# Editing a minibinder against an Acidilobus dinitrogenase iron-molybdenum cofactor biosynthesis domain-containing protein

Target sequence: MRIAIFYGGQDFALQPLSRAEVLGIIDEEQKVVEQYENPAPEMGSQAAIEGLIELGAKAVIVRDDTLSQSEYKALKGQVKFMPTQLGNLYDVLEHLEEVKQGAKDQLEGLEQGESAQQES

Starting binder sequence: EEEEEEEELDLFFYAYMMDFDGKVRYTMRLTLESENRIRVEVYTDEGEFTAYFDLDDEDLDYEVEVSDVDEEVIEEYFESIASAVKLFLILIR

A model of the two together, with the target as the first chain:
């Protein structure tokens, strides 16, 4: 399974999709991380979304600040979301199985706000 | 060659593969060599090779022109090269 993750190039701290220096792809089968320059800072968030899909990601690791609502909407239905409170790539890798178990199809905090409070 | 127009026109992109403890397994440098050709330089523990992709080619196949590794080894990197090229194409459009 290939999982997208966004982080800083020197400190590996998780960063929002729109600003992260690195678009990383965790390949669980090979037990490797592919690291690419994230296109979003220069080309906009849609470029990073297209990029991670082209790179075969089926999930995205997210913190509270990783995705804007528009970015979430563009990814919903195409990837699963793996929420985490962990702060950097290596903590995620160390606890990857726990992070994967939290995979879900939607993020309640981003499900719209306008009517999300009603559960339907 | 290094101070001519080619260096001013080159676009560079680096891709790295590392294992889960952070050891880099290979690096790739992708360059837009011309409007229609991408050069991919791959550096591994088993040696180095260079692949070229012709963007006008319908199949987007690669050609290896410089290698000190066996073709069987080069084939092991084919999917990684294709992934890096896909992202590079997004960056250069």
């Amino acid at each position: 399974m290939r999982i997208a993750i966004f982080y800083g190039g020197q400190d590996f701290a998780l960063q929002p999709l729109s600003r992260a220096e690195v678009l990383g792809i965790i390949d669980e089968e090979q037990k490797v991380v592919e690291q690419y320059e994230n296109p979003a800072p220069e080309m906009g968030s849609q470029a990073a979304i297209e990029g991670l899909i082209e790179l075969g990601a089926k999930a995205v690791i997210v913190r509270d600040d990783t995705l804007s609502q528009s970015e979430y909407k563009a990814l919903k239905g195409q990837v699963k979301f793996m929420p985490t409170q962990l702060g950097n790539l290596y903590d995620v890798l160390e606890h990857l199985e726990e992070v994967k178990q939290g995979a879900k199809d939607q993020l309640e905090g981003l499900e719209q706000g306008e009517s999300a409070q009603q559960e339907s | 060659e290094e101070e001519e127009e080619e260096e001013e026109l080159d676009l560079f992109f680096y891709a790295y593969m590392m294992d889960f403890d952070g050891k880099v397994r290979y690096t790739m440098r992708l360059t837009l060599e011309s409007e229609n050709r991408i050069r991919v330089e791959v550096y591994t523990d088993e040696g180095e090779f260079t692949a070229y992709f012709d963007l006008d080619d319908e199949d987007l196949d690669y050609e290896v022109e410089v290698s000190d590794v066996d073709e069987e080894v080069i084939e092991e990197y084919f999917e990684s090269i294709a992934s890096a090229v896909k992202l590079f194409l997004i960056l250069i459009r």

All structures and binding changes described here are computational predictions, not experimental observations.

## Step 1: Y14->H and A15->Q

Both edits fell in the binder's first strand, where Y14 grazed target Q35, Y36 and E37, and A15 rested against target Y36. The pair was predicted to be deleterious, and the starting sequence remained the working design. The variant could not be placed reliably on the target. Glutamine may have been too large for the space beside Y36, but the edits were not tested separately.

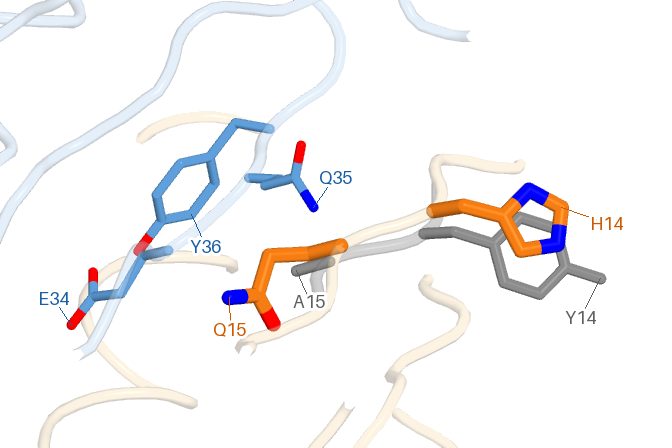
Binder edits A15->Q and Y14->H near target E34, Q35 and Y36, with old side chains in gray, new ones in orange and target residues in blue. These views use one predicted model apiece and draw its polar contacts as dashes; the description keeps to bonds found in a majority of the models.

## Step 2: L91->H

L91, near the end of the binder's helix, lay against target P39. With histidine there, predicted affinity rose, and the edit was carried forward. H91 kept the proline contact and also reached target E37. A ring with polar atoms probably suited this partly polar site better than leucine did.

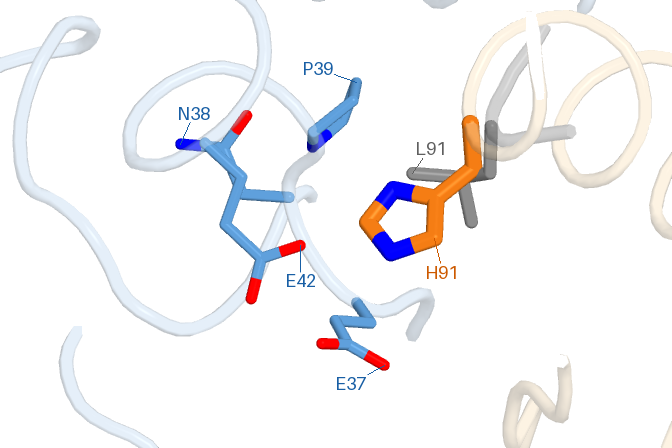
Binder L91->H beside target E37, N38, P39 and E42.

## Step 3: M18->V

Binder M18, in the first strand, made a backbone hydrogen bond with target V33 and touched V33 and Q35. Valine was predicted to be neutral and was not kept. The backbone bond survived, though the packing against V33 did not. Elsewhere, binder K86 met target E54 and H91 bonded to the backbone of target E37, while binder L87 left target G51. These changes may have offset one another.

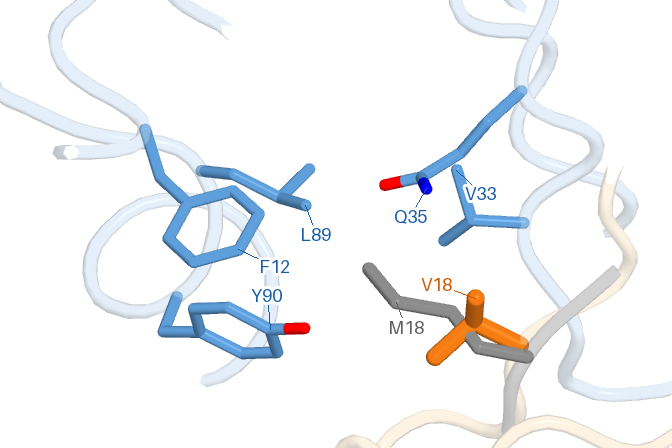
Binder M18->V with target F12, V33, Q35, L89 and Y90.

## Step 4: D19->H

D19, in the loop after the binder's first strand, only brushed target K31 and V32. The edit was predicted to diminish binding and was dropped. H19 was just as peripheral, while binder M17 gained a contact with target E34 and binder F20 a backbone hydrogen bond with target K31. The contacts did not explain the decline; losing a negative charge near K31 was one possibility.

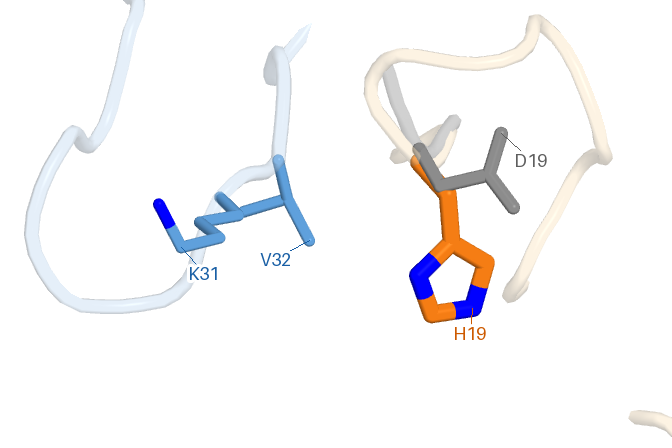
Binder D19->H near target K31 and V32.

## Step 5: Y14->I and G22->A

Binder Y14 skimmed target Q35, Y36 and E37, and the loop residue G22 had only slight contact with target Y90. Predicted affinity fell sharply, and both edits were discarded. No dependable complex emerged. The loop may have needed glycine's flexibility, or the strand its tyrosine.

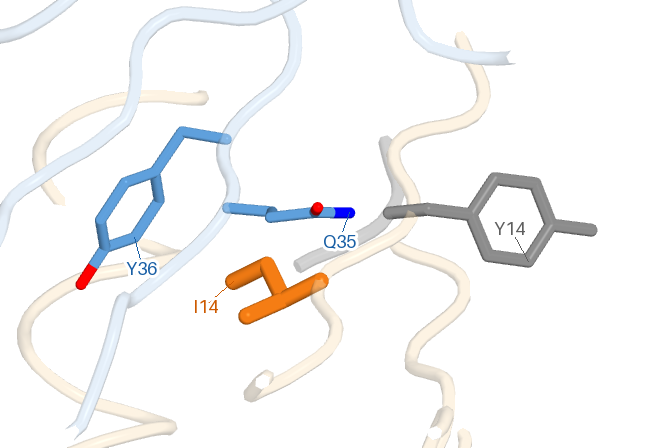
Binder Y14->I next to target Q35 and Y36.

## Step 6: M17->L

In the binder's first strand, M17 leaned on target V32. Leucine was predicted to be harmless but brought no gain, so methionine stayed. L17 touched target V32 and E34, suggesting that a similar hydrophobic side chain could do the same job.

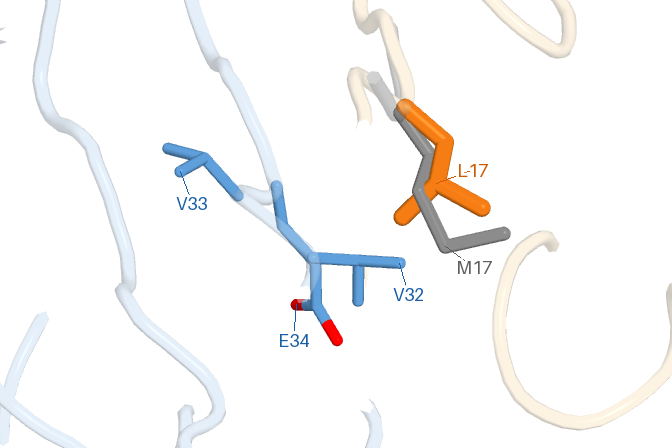
Binder M17->L alongside target V32, V33 and E34.

## Step 7: A84->I

A84, in the binder's helix, made glancing contact with target Y36. The isoleucine variant was expected to be a much weaker binder and was set aside. Its position on the target was uncertain. A bulky, branched side chain probably crowded either Y36 or the binder's own core.

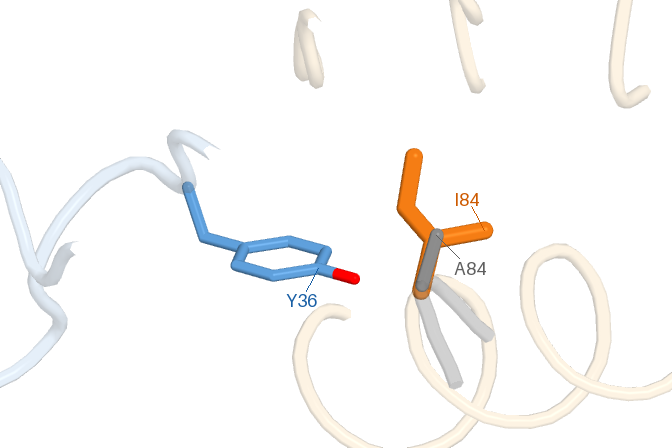
Binder A84->I beside target Y36.

## Step 8: Y26->F and A84->I

Y26, in the binder's second strand, lightly touched target E34, as binder A84 did target Y36. Together the edits were predicted to be strongly deleterious, and neither was kept. Again no trustworthy binding arrangement was found. A84->I had done this alone, so little could be learned about Y26->F except that it offered no rescue.

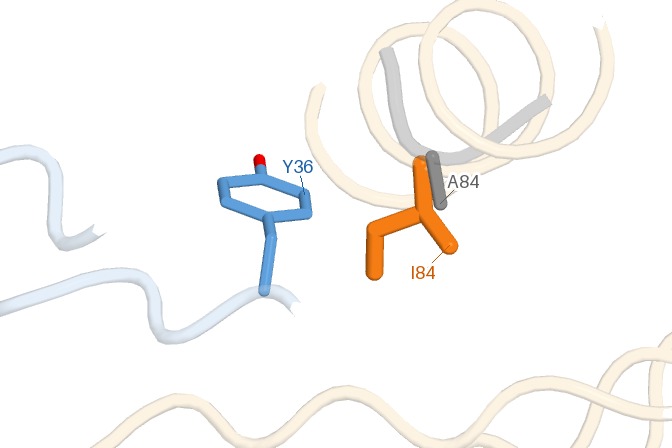
Binder A84->I and the nearby target Y36.

## Step 9: L87->M

The binder's helix residue L87 sat against target L23, Y36, P39 and G51. Methionine was predicted to boost binding and entered the working design. M87 kept Y36, P39 and G51 and reached target L55 in place of L23. Binder M18 also met target L89, and binder H91 bonded to the backbone of target E37. The longer, more flexible side chain probably fitted this hydrophobic patch better.

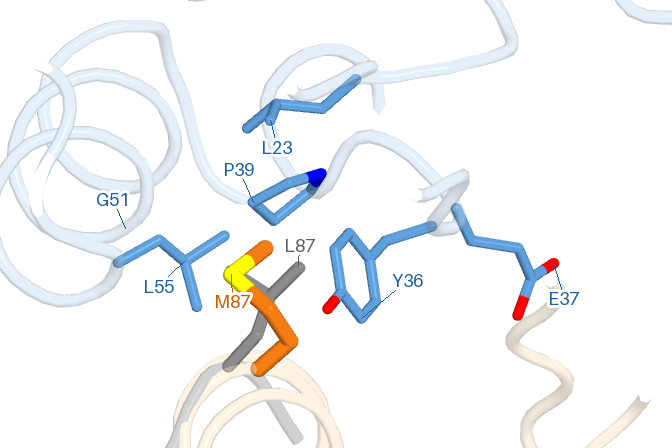
Binder L87->M among target L23, Y36, E37, P39, G51 and L55.

## Step 10: Y16->N and S83->N

Binder Y16 lay against target Q35 and paired with its backbone, while S83, in the binder's helix, grazed target R2, E34, Y36 and L55. The combination was predicted to be beneficial, and both edits were adopted. N16 preserved the backbone pairing and added a hydrogen bond to Q35, a natural partner for an amide. N83 settled against L55. Either change could have supplied the gain.

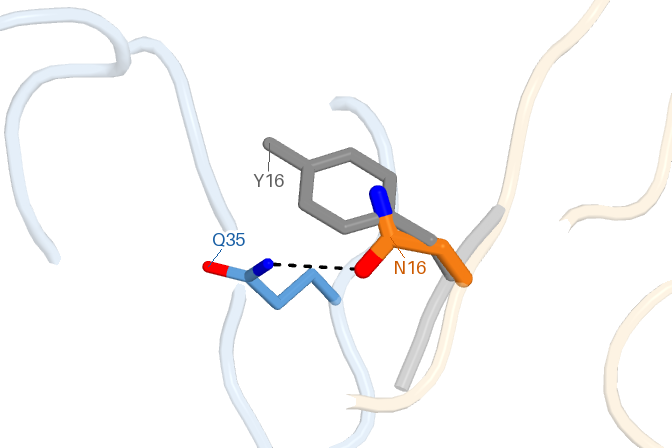
Binder Y16->N beside target Q35.

## Step 11: F13->M and F20->Q

Binder F13, in the first strand, touched target Y36 and E37. In the following loop, F20 spread across target I26, K31, V32, V33, L93 and L96. Predicted affinity held about level, and the working design was unchanged. M13 retained only E37 and Q20 only K31, while binder M87 gained target L23. The contacts did not explain why so much lost packing cost so little.

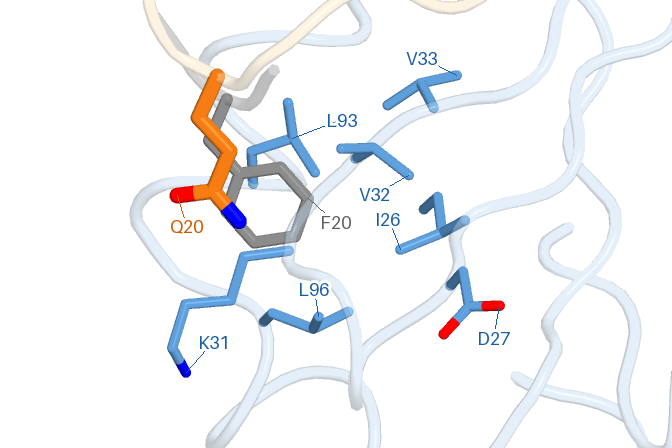
Binder F20->Q with target I26, D27, K31, V32, V33, L93 and L96.

## Step 12: Y14->F and F20->L

Binder Y14 had marginal contact with target Q35, Y36 and E37, and F20 covered the largely hydrophobic patch around target V33, L93 and L96. This pair was predicted to be harmful and was rejected. F14 rested on target E37, and L20 touched only target K31, V32 and L93. Since glutamine had kept even less of that patch without an overall penalty, the missing hydroxyl at binder position 14 was a plausible but unproven cause.

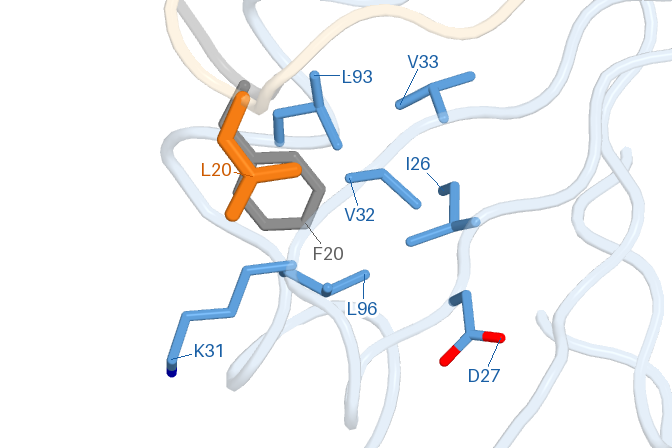
Binder F20->L with target I26, D27, K31, V32, V33, L93 and L96.

## Step 13: F20->G and N83->Y

Binder F20 occupied that same patch, and binder N83 touched target L55. The result was predicted to be neutral, and neither edit was retained. G20 had no consistent target contact, Y83 reached target R2 and L55, and the binder shifted.

The strands paired in a new register: binder Y14 took over the backbone bond to target Q35, and N16 moved to target V33. Binder A15 went from target Y36 to E34, and binder F13 lost target E37. The rearrangement may have compensated for removing the F20 ring.

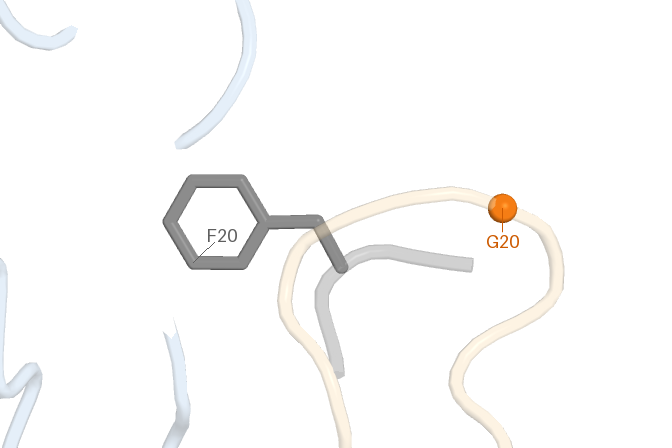
Binder F20->G, with the old binder overlaid on the new pose and no target residue near enough to draw.

## Step 14: F13->W and M17->A

In the binder's first strand, F13 contacted target Y36 and E37, and M17 contacted target V32. The variant was expected to be a stronger binder and became the working design. W13 kept both neighbors and added a hydrogen bond to E37, which phenylalanine's side chain cannot make. A17 touched target V32 and E34, as leucine had without benefit. The tryptophan was therefore an appealing explanation, though it was never tested alone.

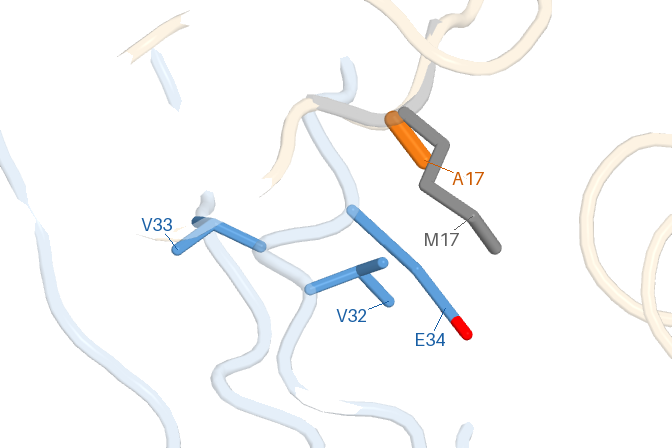
Binder M17->A alongside target V32, V33 and E34.

## Step 15: D19->V and M87->H

Binder D19 sat at the fringe of target K31 and V32, while M87 nestled against target Y36, P39, G51 and L55. The edits were predicted to diminish binding greatly and were abandoned. V19 remained peripheral. H87 lost G51 and bonded to the backbone of target E37, and binder W13 lost its hydrogen bond to that residue. A polar ring may have fitted the hydrophobic patch poorly, but replacing D19 had already been unfavorable on its own and could have contributed.

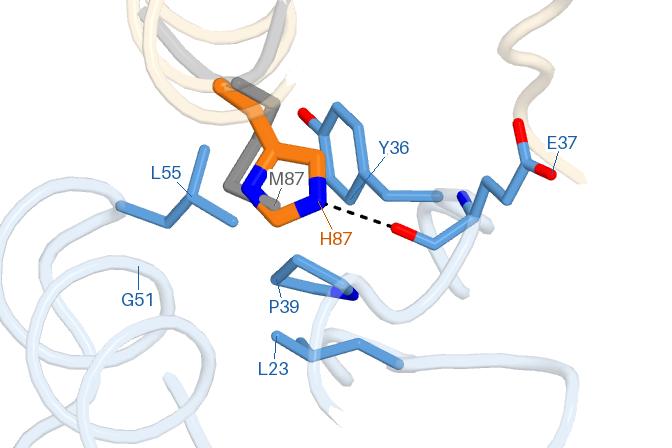
Binder M87->H among target L23, Y36, E37, P39, G51 and L55.

## Step 16: R37->E

R37, in the binder's third strand, had no lasting contact with the target. Reversing its charge was predicted to be harmless, with no advantage, and arginine stayed. The glutamate also remained clear of the target, which probably accounted for the indifference.

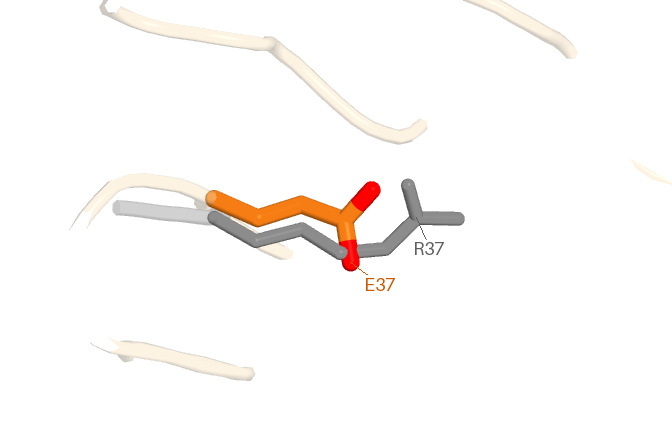
Binder R37->E, with no target residue close enough to be shown.

## Step 17: M87->L

This edit restored the starting residue where binder M87 touched target Y36, P39, G51 and L55. Predicted affinity fell, so methionine was retained. L87 kept the other neighbors but lost L55. In agreement with step 9, this suggested that methionine's reach toward L55 mattered.

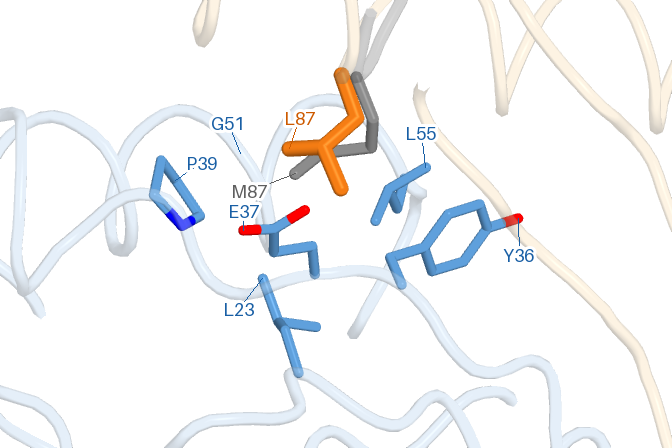
Binder M87->L among target L23, Y36, E37, P39, G51 and L55.

## Step 18: M18->I and Y52->F

Binder M18 paired with the backbone of target V33 and touched target V33, Q35 and Y90. Y52, in the binder's fourth strand, lay away from the interface. The pair was predicted to be neutral and was not adopted. I18 lost Y90 but kept the rest, and F52 made no regular target contact. As with valine, the preserved backbone bond seemed to matter more than side-chain length.

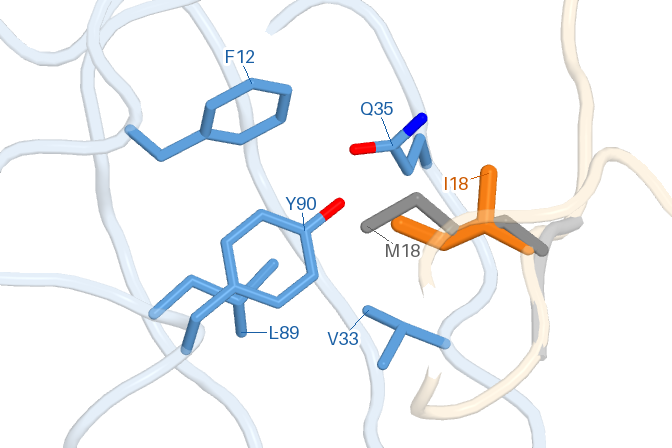
Binder M18->I with target F12, V33, Q35, L89 and Y90.

## The final design

The best design was the one from step 14, carrying F13->W, Y16->N, M17->A, S83->N, L87->M and L91->H. It was expected to be a much stronger binder than the starting sequence, and its interface was modelled with confidence.

Final binder sequence: EEEEEEEELDLFWYANAMDFDGKVRYTMRLTLESENRIRVEVYTDEGEFTAYFDLDDEDLDYEVEVSDVDEEVIEEYFESIANAVKMFLIHIR

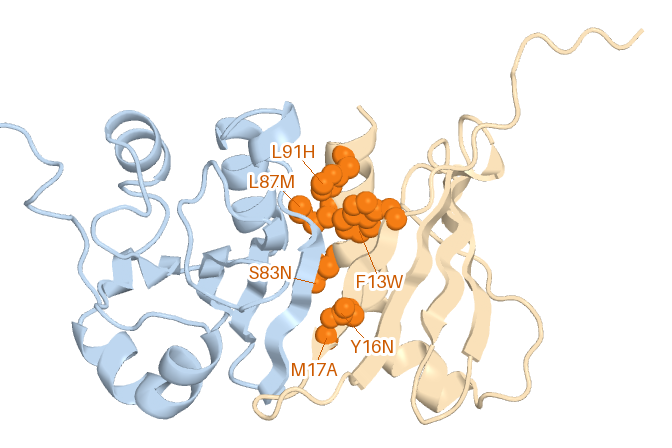
The whole final complex, with the target in pale blue, the binder in pale orange and side chains that differ from the start as orange spheres.

## What the predictions favored on this target

The predictions favored a binder strand paired with the target's V32 to E37 strand, anchored by backbone hydrogen bonds from binder position 16 to target Q35 and from 18 to target V33. Tryptophan at 13 and asparagine at 16 added hydrogen bonds to target E37 and Q35, though each arrived with a second edit. Binder position 15 stayed small against target Y36, while 17 and 18 accepted several nonpolar side chains. Binder F20 covered the patch around target I26, V33, L93 and L96, but two variants without it held level, so its necessity was unsettled.

The clearest single gains came from the binder's helix: a long, flexible, hydrophobic methionine at 87 reaching target L55, and a polar histidine ring at 91 against target E37 and P39. Around them, binder N83 met target L55, K86 met target E54, I90 lay against target P39, A47 and E50, and R93 formed a salt bridge with target E50.

The predictions argued against isoleucine in place of the small binder A84, against replacing binder D19, and against leucine at 87. Histidine at 87 and changes to binder Y14, A15 or G22 appeared only in unfavorable pairs, so they called for caution without being individually to blame. Light contact with the target did not mean that a position was free to change.